# Editing a minibinder against a Clostridium multidrug resistance operon repressor

Target sequence: MENSKASVLIKLTNSIYRCTQMYVDKKLKKFNLTTGTYPYILVLKRREGINQNELSRELNVDKSLCSRTIKRLIGLNYIRMEENKEDIRAHKLYITNKAEDVMPKIVKIIQEWIHILVQGTDEQEIAISIEFLERVLKNGTIYREKYCERMKKIE

Starting binder, 90 residues: SSRRSSREYERFSRSTRRKFRSLIREYVEAKKRGPEAERKAKKRALRELRKLRAAAKRQAKKARKAGDSMADFYYLLLYSIEFLIERISR

The site on the repressor had two parts: a patch around Arg46, Arg47 and Glu58, and a largely helical surface from Gln111 to Glu145 that mixed hydrophobic and charged side chains. The binder met it mainly through helices 1 and 3. Every structure and binding outcome described here was computed rather than measured.

## Trial 1: Arg64Ser

Arg64Ser, in helix 2, replaced an arginine lying against the target's Arg47. Predicted engagement intensified, and the variant became the current lead. Ser64 hydrogen-bonded to Arg47, so a polar partner had probably relieved repulsion between two positive charges.

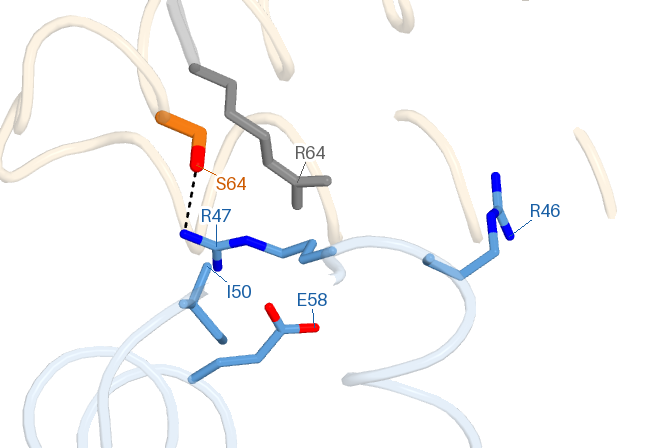
Arg64Ser near target Arg46 and Arg47, with the old side chain gray, the new one orange and target residues blue. Throughout, dashed lines are the polar contacts of just the one model drawn; the description keeps to bonds found in a majority of the models.

## Trial 2: Arg87Tyr

Arg87Tyr altered a helix 3 residue that bridged to target Glu123, hydrogen-bonded to the Thr121 backbone and touched Ile126. It severely impaired predicted binding and was discarded. No reliable complex emerged, plausibly because neutral tyrosine could not reproduce arginine's salt bridge and bonding geometry.

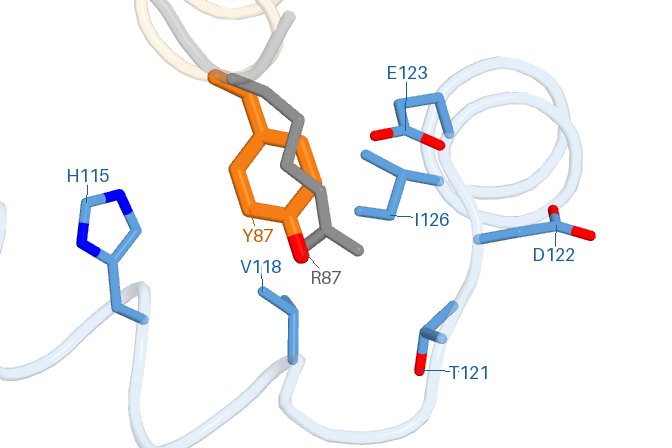
Arg87Tyr near target Thr121, Glu123 and Ile126.

## Trial 3: Val28Phe, Glu82Gln, Leu84Phe, Arg87Tyr

Val28Phe and Leu84Phe enlarged residues grazing the target around Glu123, while Glu82Gln and Arg87Tyr neutralized the partners of its Arg46 and Glu123. The combination made for a far worse predicted binder and was dropped. Its placement was uncertain, and Arg87Tyr alone could account for that.

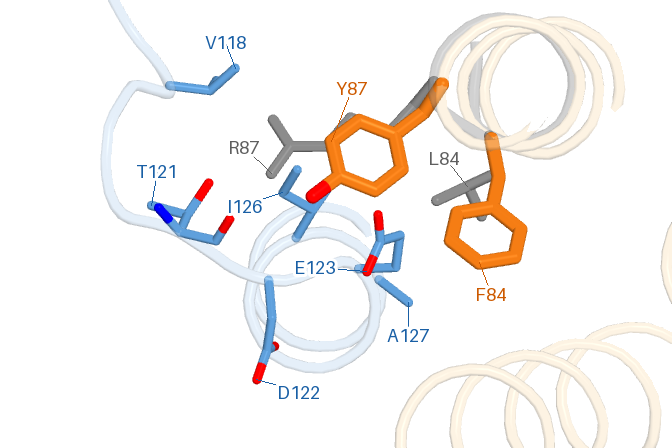
Arg87Tyr and Leu84Phe near target Glu123 and Ala127, overlaid on the earlier design's pose.

## Trial 4: Arg14Ser, Tyr79Phe, Ser80Thr

Tyr79Phe altered a ring that touched target Arg46 and hydrogen-bonded to Glu58. Ser80Thr changed a residue brushing Ile130, and Arg14Ser one without steady contacts. The predicted advantage stayed firmly with the current lead. The variant found no convincing pose; losing the tyrosine hydroxyl was one possible cause.

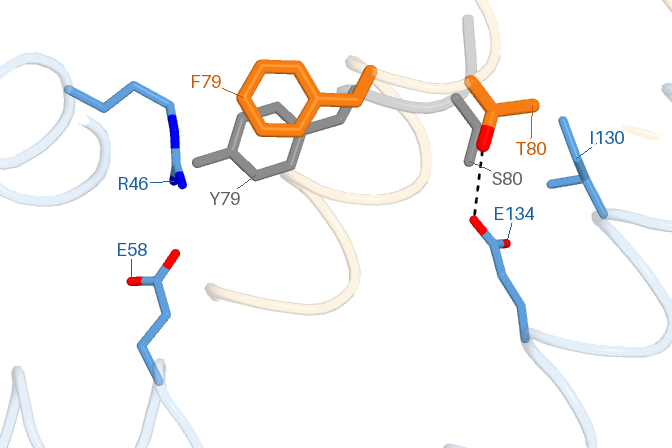
Tyr79Phe and Ser80Thr near target Arg46, Glu58 and Ile130.

## Trial 5: Lys31Glu, Tyr75Met, Phe83Gly, Ile88Glu

Lys31Glu and Ile88Glu replaced, respectively, a salt-bridge partner and a faint neighbor of target Glu123. Tyr75Met removed a ring from Arg47, and Phe83Gly another from Ile114, Ile126 and Ile130. Predicted engagement waned sharply, and the edits were abandoned. No dependable arrangement was found, perhaps because acids now faced an acid and a hydrophobic anchor was gone.

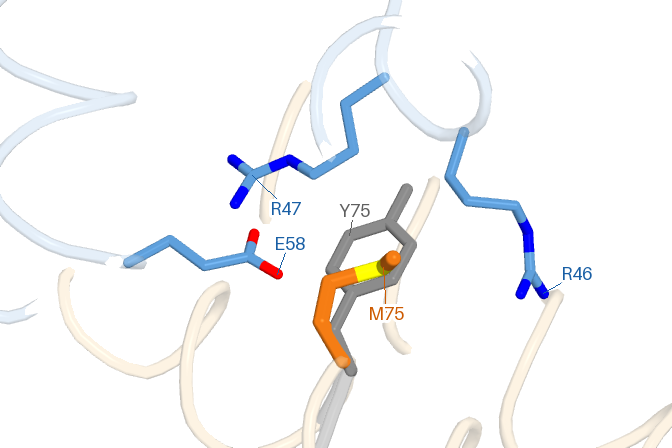
Tyr75Met near target Arg46 and Arg47, overlaid on the earlier design's pose.

## Trial 6: Lys61Glu, Asp72Ser

Asp72Ser removed an acid that bridged to target Arg47, touched Arg57 and bonded to the backbone of like-charged Glu58. Lys61Glu reversed a charge with no steady target partner. Together they greatly impaired predicted binding and were set aside. Without a trustworthy model of the complex, neither could be singled out.

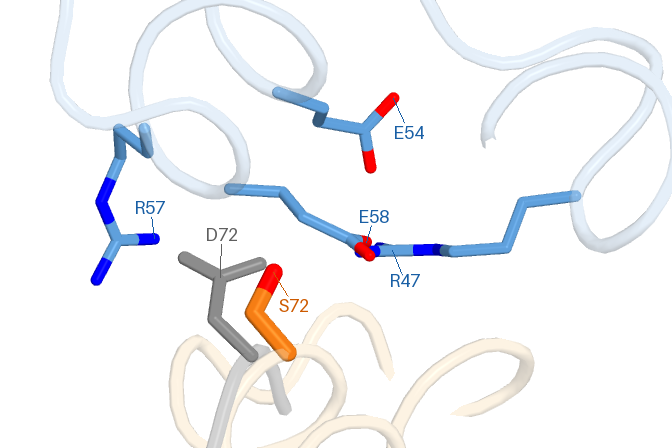
Asp72Ser near target Arg47, Arg57 and Glu58, overlaid on the earlier design's pose.

## Trial 7: Leu76Asn, Leu84Met

In helix 3, Leu76Asn replaced a residue resting on target Glu134, and Leu84Met one skimming Glu123, Ile126 and Ala127. The pair made for a better predicted binder and was carried forward. Met84 settled against all three neighbors, while Asn76 only brushed Glu134 and Leu137. Flexible methionine may have fitted more closely, and asparagine may have better suited an acidic neighbor.

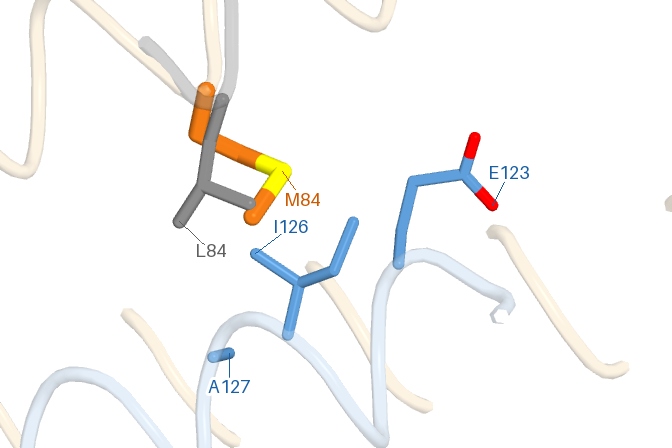
Leu84Met near target Glu123, Ile126 and Ala127.

## Trial 8: Glu10Ala, Tyr75Glu, Tyr79Gln, Glu82Asp

Glu10Ala and Glu82Asp altered salt-bridge partners of target Lys138 and Arg46. Tyr75Glu and Tyr79Gln removed rings covering Arg46, Arg47 and Glu58. The current lead kept a large predicted advantage. Glu75 bridged to Arg46, but both original bridges and the hydrogen bond to Glu58 vanished, apparently outweighing that gain.

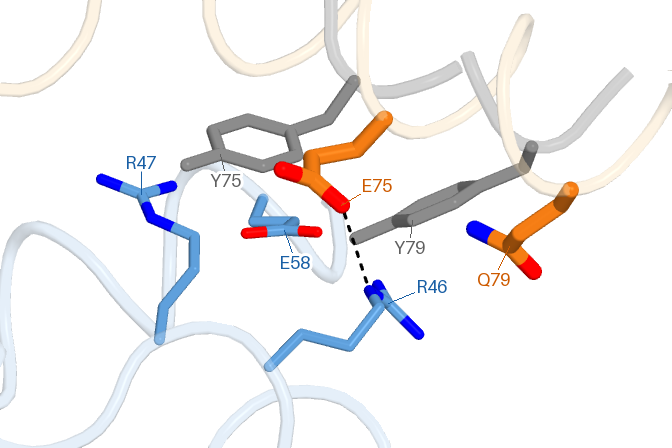
Tyr75Glu and Tyr79Gln near target Arg46, Arg47 and Glu58.

## Trial 9: Ser6Leu, Glu10Asp, Glu86Tyr

Ser6Leu and Glu86Tyr enlarged residues that scarcely reached target Lys138 and Gln111, respectively; Glu10Asp shortened the acid paired with Lys138. Predicted engagement strengthened, and all three were adopted. Leu6 lay against Ile142, Tyr86 against Gln111, and Asp10 preserved the salt bridge. Added packing at both ends of the site probably helped, as might a new bond from binder Arg90 to target His115.

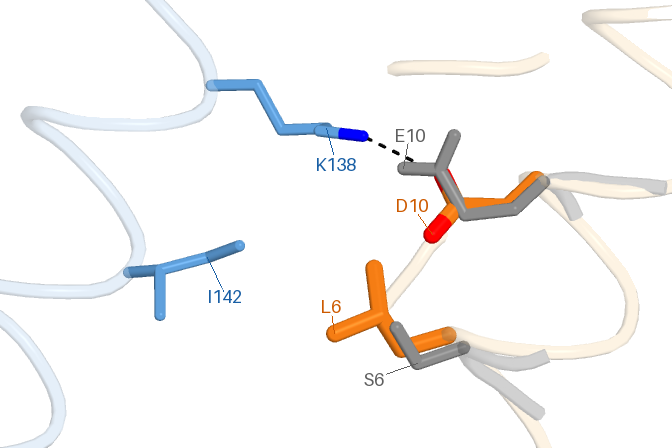
Ser6Leu and Glu10Asp near target Lys138 and Ile142.

## Trial 10: Met70Leu, Ala71Ser, Tyr75Leu, Tyr86Glu

Met70Leu and Ala71Ser changed marginal neighbors of target Lys138 and Arg47. Tyr75Leu took a ring from Arg46 and Arg47, and Tyr86Glu another from Gln111. The set impaired predicted binding and was rejected. Leu75 retained only Arg47, and Glu86 hardly reached Gln111, suggesting that the aromatic surfaces had been useful.

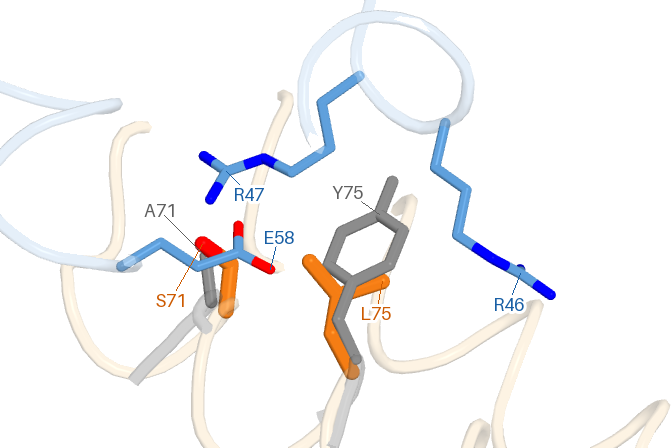
Tyr75Leu and Ala71Ser near target Arg46 and Arg47.

## Trial 11: Ser80His

Ser80His replaced a serine then hydrogen-bonded to target Glu134. It made for an essentially unchanged predicted binder, so serine stayed. His80 instead leaned on Ala127 and Ile130, seemingly an even exchange of bonding for packing.

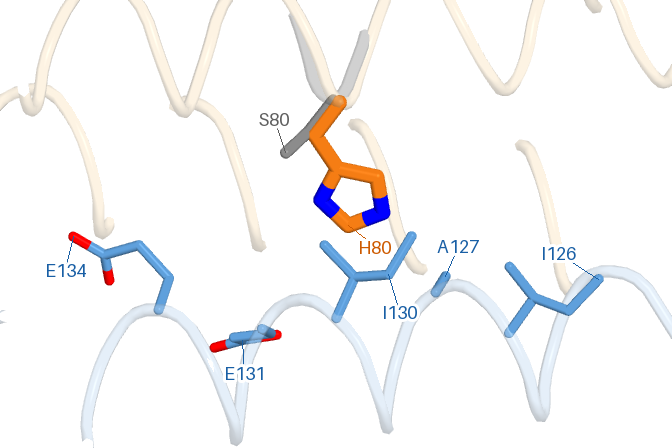
Ser80His near target Ala127, Ile130 and Glu134.

## Trial 12: Arg3Ala, Asp10Glu, Ser64Arg, Tyr86Glu

Asp10Glu, Ser64Arg and Tyr86Glu reverted the partners of target Lys138, Arg47 and Gln111; Arg3Ala changed a residue without steady contacts. The predicted comparison heavily favored the current lead, which stood. Glu10 kept its bridge, but Arg64 again approached Arg47 and Glu86 only grazed Gln111. Renewed repulsion and thinner packing were the likely costs.

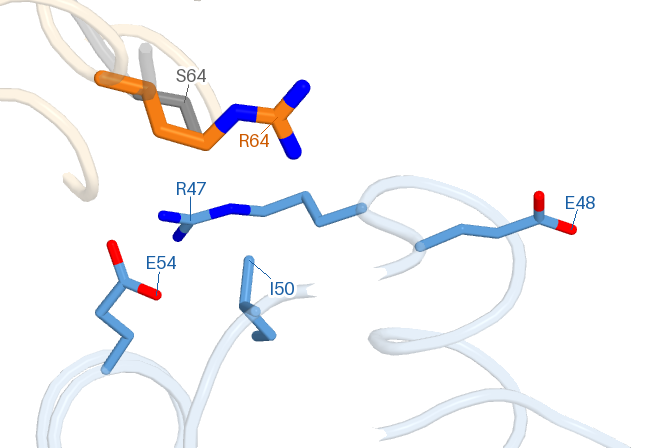
Ser64Arg near target Arg47 and Ile50.

## Trial 13: Arg87Lys, Ile88Val

Arg87Lys kept the charge of the residue contacting target Thr121, Glu123 and Ile126, while Ile88Val trimmed a slight contact with Glu123. Predicted engagement waned, and neither edit was kept. Lys87 still bridged to Glu123 but lost the Thr121 backbone bond and Ile126, suggesting that charge alone was insufficient.

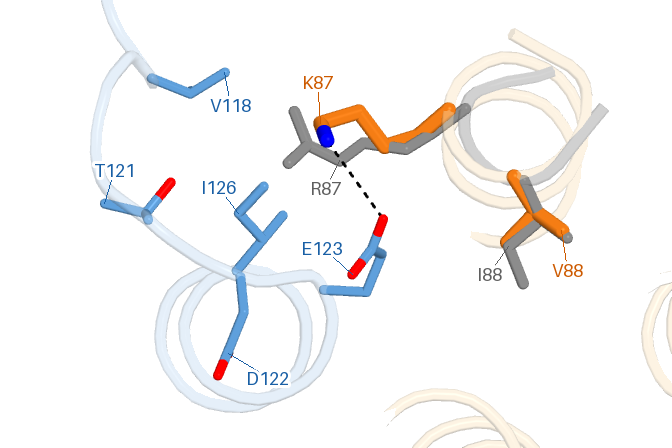
Arg87Lys and Ile88Val near target Thr121, Glu123 and Ile126.

## Trial 14: Phe20Ile, Tyr79Leu, Arg87Lys

Phe20Ile removed a ring from target Ala127, Tyr79Leu another from Arg46 and Glu58, and Arg87Lys again altered the partner of Thr121 and Glu123. The trio impaired predicted binding and was discarded. Ile20 made no steady contact, Leu79 lost Glu58, and Lys87 again missed the backbone bond. Any of these losses could have contributed.

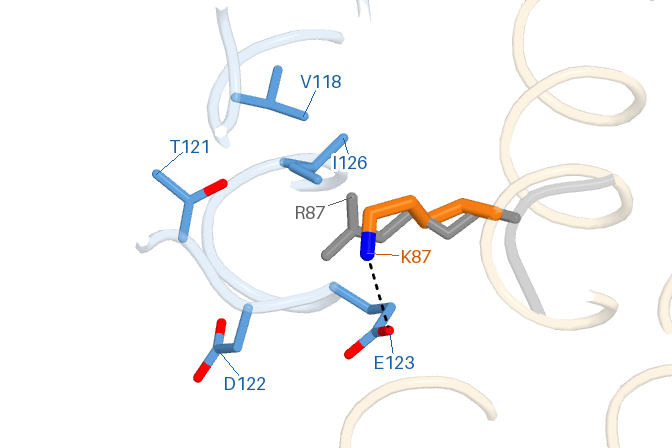
Arg87Lys near target Thr121, Glu123 and Ile126.

## Trial 15: Ser1Met, Ile24Val, Ala55Gly, Asp72Ser

Ser1Met and Ala55Gly changed residues lacking steady target contacts. Ile24Val trimmed a side chain against target Glu123, Gln124 and Ala127, and Asp72Ser removed an acid now touching Arg57 and Glu58. These made for a better predicted binder, the new current lead. Met1 reached Ile142, Val24 kept its neighbors, and Ser72 touched Glu58, although binder Tyr79 lost its bond there. Extra hydrophobic contact and less acid beside Glu58 may have helped. Asp72Ser was evidently tolerable here, so trial 6 perhaps reflected Lys61Glu or the different background.

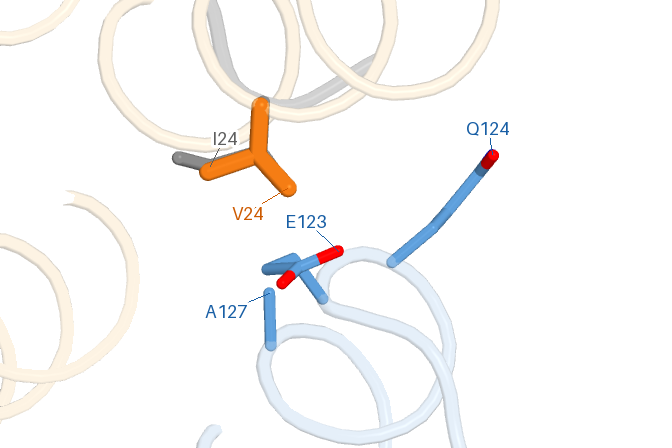
Ile24Val near target Glu123, Gln124 and Ala127.

## Trial 16: Met1Leu, Phe20Tyr, Phe73Leu, Tyr75Trp

Met1Leu, Phe20Tyr and Tyr75Trp altered the partners of target Ile142, Ala127 and Arg47. Phe73Leu shrank a residue spanning Leu137, Lys138 and Thr141. The predicted advantage remained with the current lead. The first three kept or extended their contacts, but Leu73 held only Lys138, making the missing ring the likeliest, though unproven, cause.

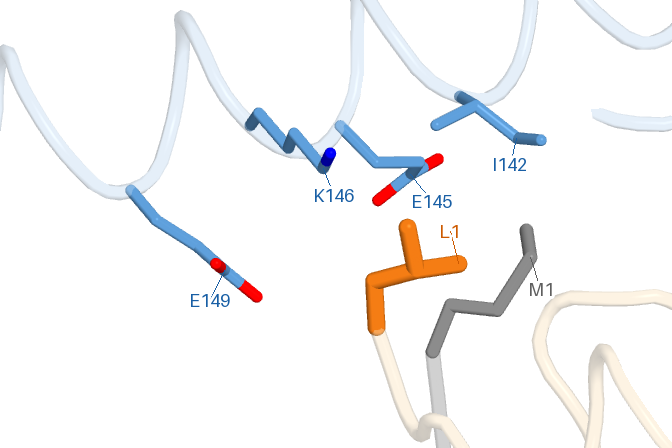
Met1Leu near target Ile142 and Lys146.

## Trial 17: Arg90Gln

Arg90Gln changed the binder's terminal residue, which by then had no steady target contact. Predicted engagement persisted about unchanged, and arginine was retained. Gln90 also lacked a partner, which probably explained the tie.

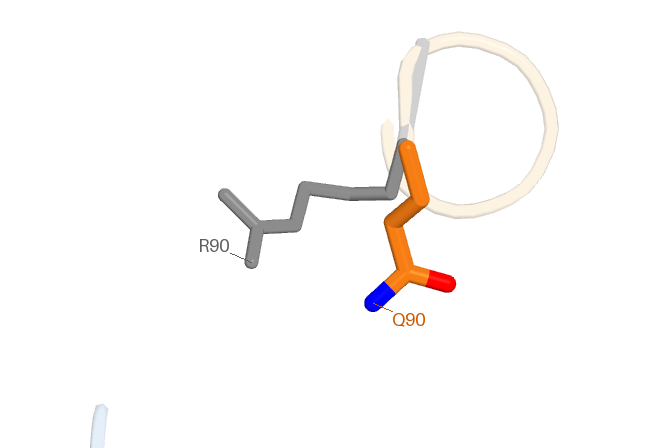
Arg90Gln, with no target residue close enough to be drawn.

## The resulting design

The best design came from trial 15 and included the edits of trials 1, 7 and 9. It was predicted to bind far better than the starting binder, with a confidently modelled interface.

Final sequence: MSRRSLREYDRFSRSTRRKFRSLVREYVEAKKRGPEAERKAKKRALRELRKLRAGAKRQAKKASKAGDSMASFYYNLLYSIEFMIYRISR

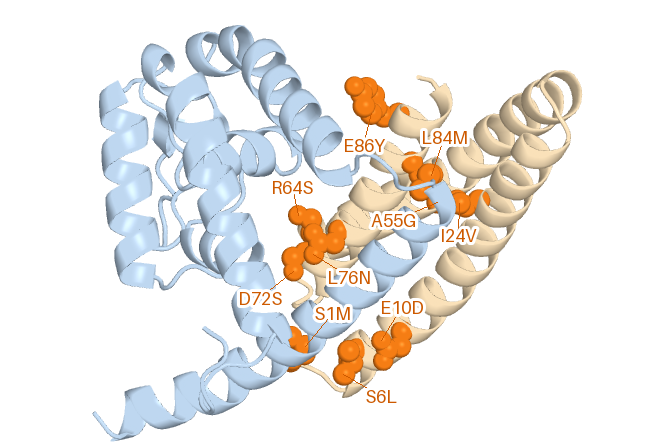
The final complex, with the target pale blue, the binder pale orange and side chains that differ from the start as orange spheres.

## What this target wants from a binder

The predictions favored two choices most directly, each tested alone. Binder position 87 needed arginine, which engaged both target Glu123 and the Thr121 backbone. Position 64 did better with small, polar serine beside target Arg47.

Other preferences were inferred from grouped edits and modelled contacts. Hydrophobic binder residues covered the target's helical surface: Met1 and Leu6 on Ile142, Phe73 on Leu137 and Thr141, Phe83 on Ile114 and Ile126, and Phe20 and Met84 on Ala127. Binder tyrosines 75, 79 and 86 rested on target Arg47, Arg46 and Gln111, respectively. Complementary charges completed the interface, with binder Asp10 and Glu82 facing target Lys138 and Arg46, and binder Arg17, Arg21 and Lys31 facing Glu134, Glu131 and Glu123. Positions 80 and 90 tolerated the substitutions tried.

The predictions argued against tyrosine or lysine at 87, arginine at 64, and combinations that placed acids near target Glu123 or stripped aromatic rings from the interface.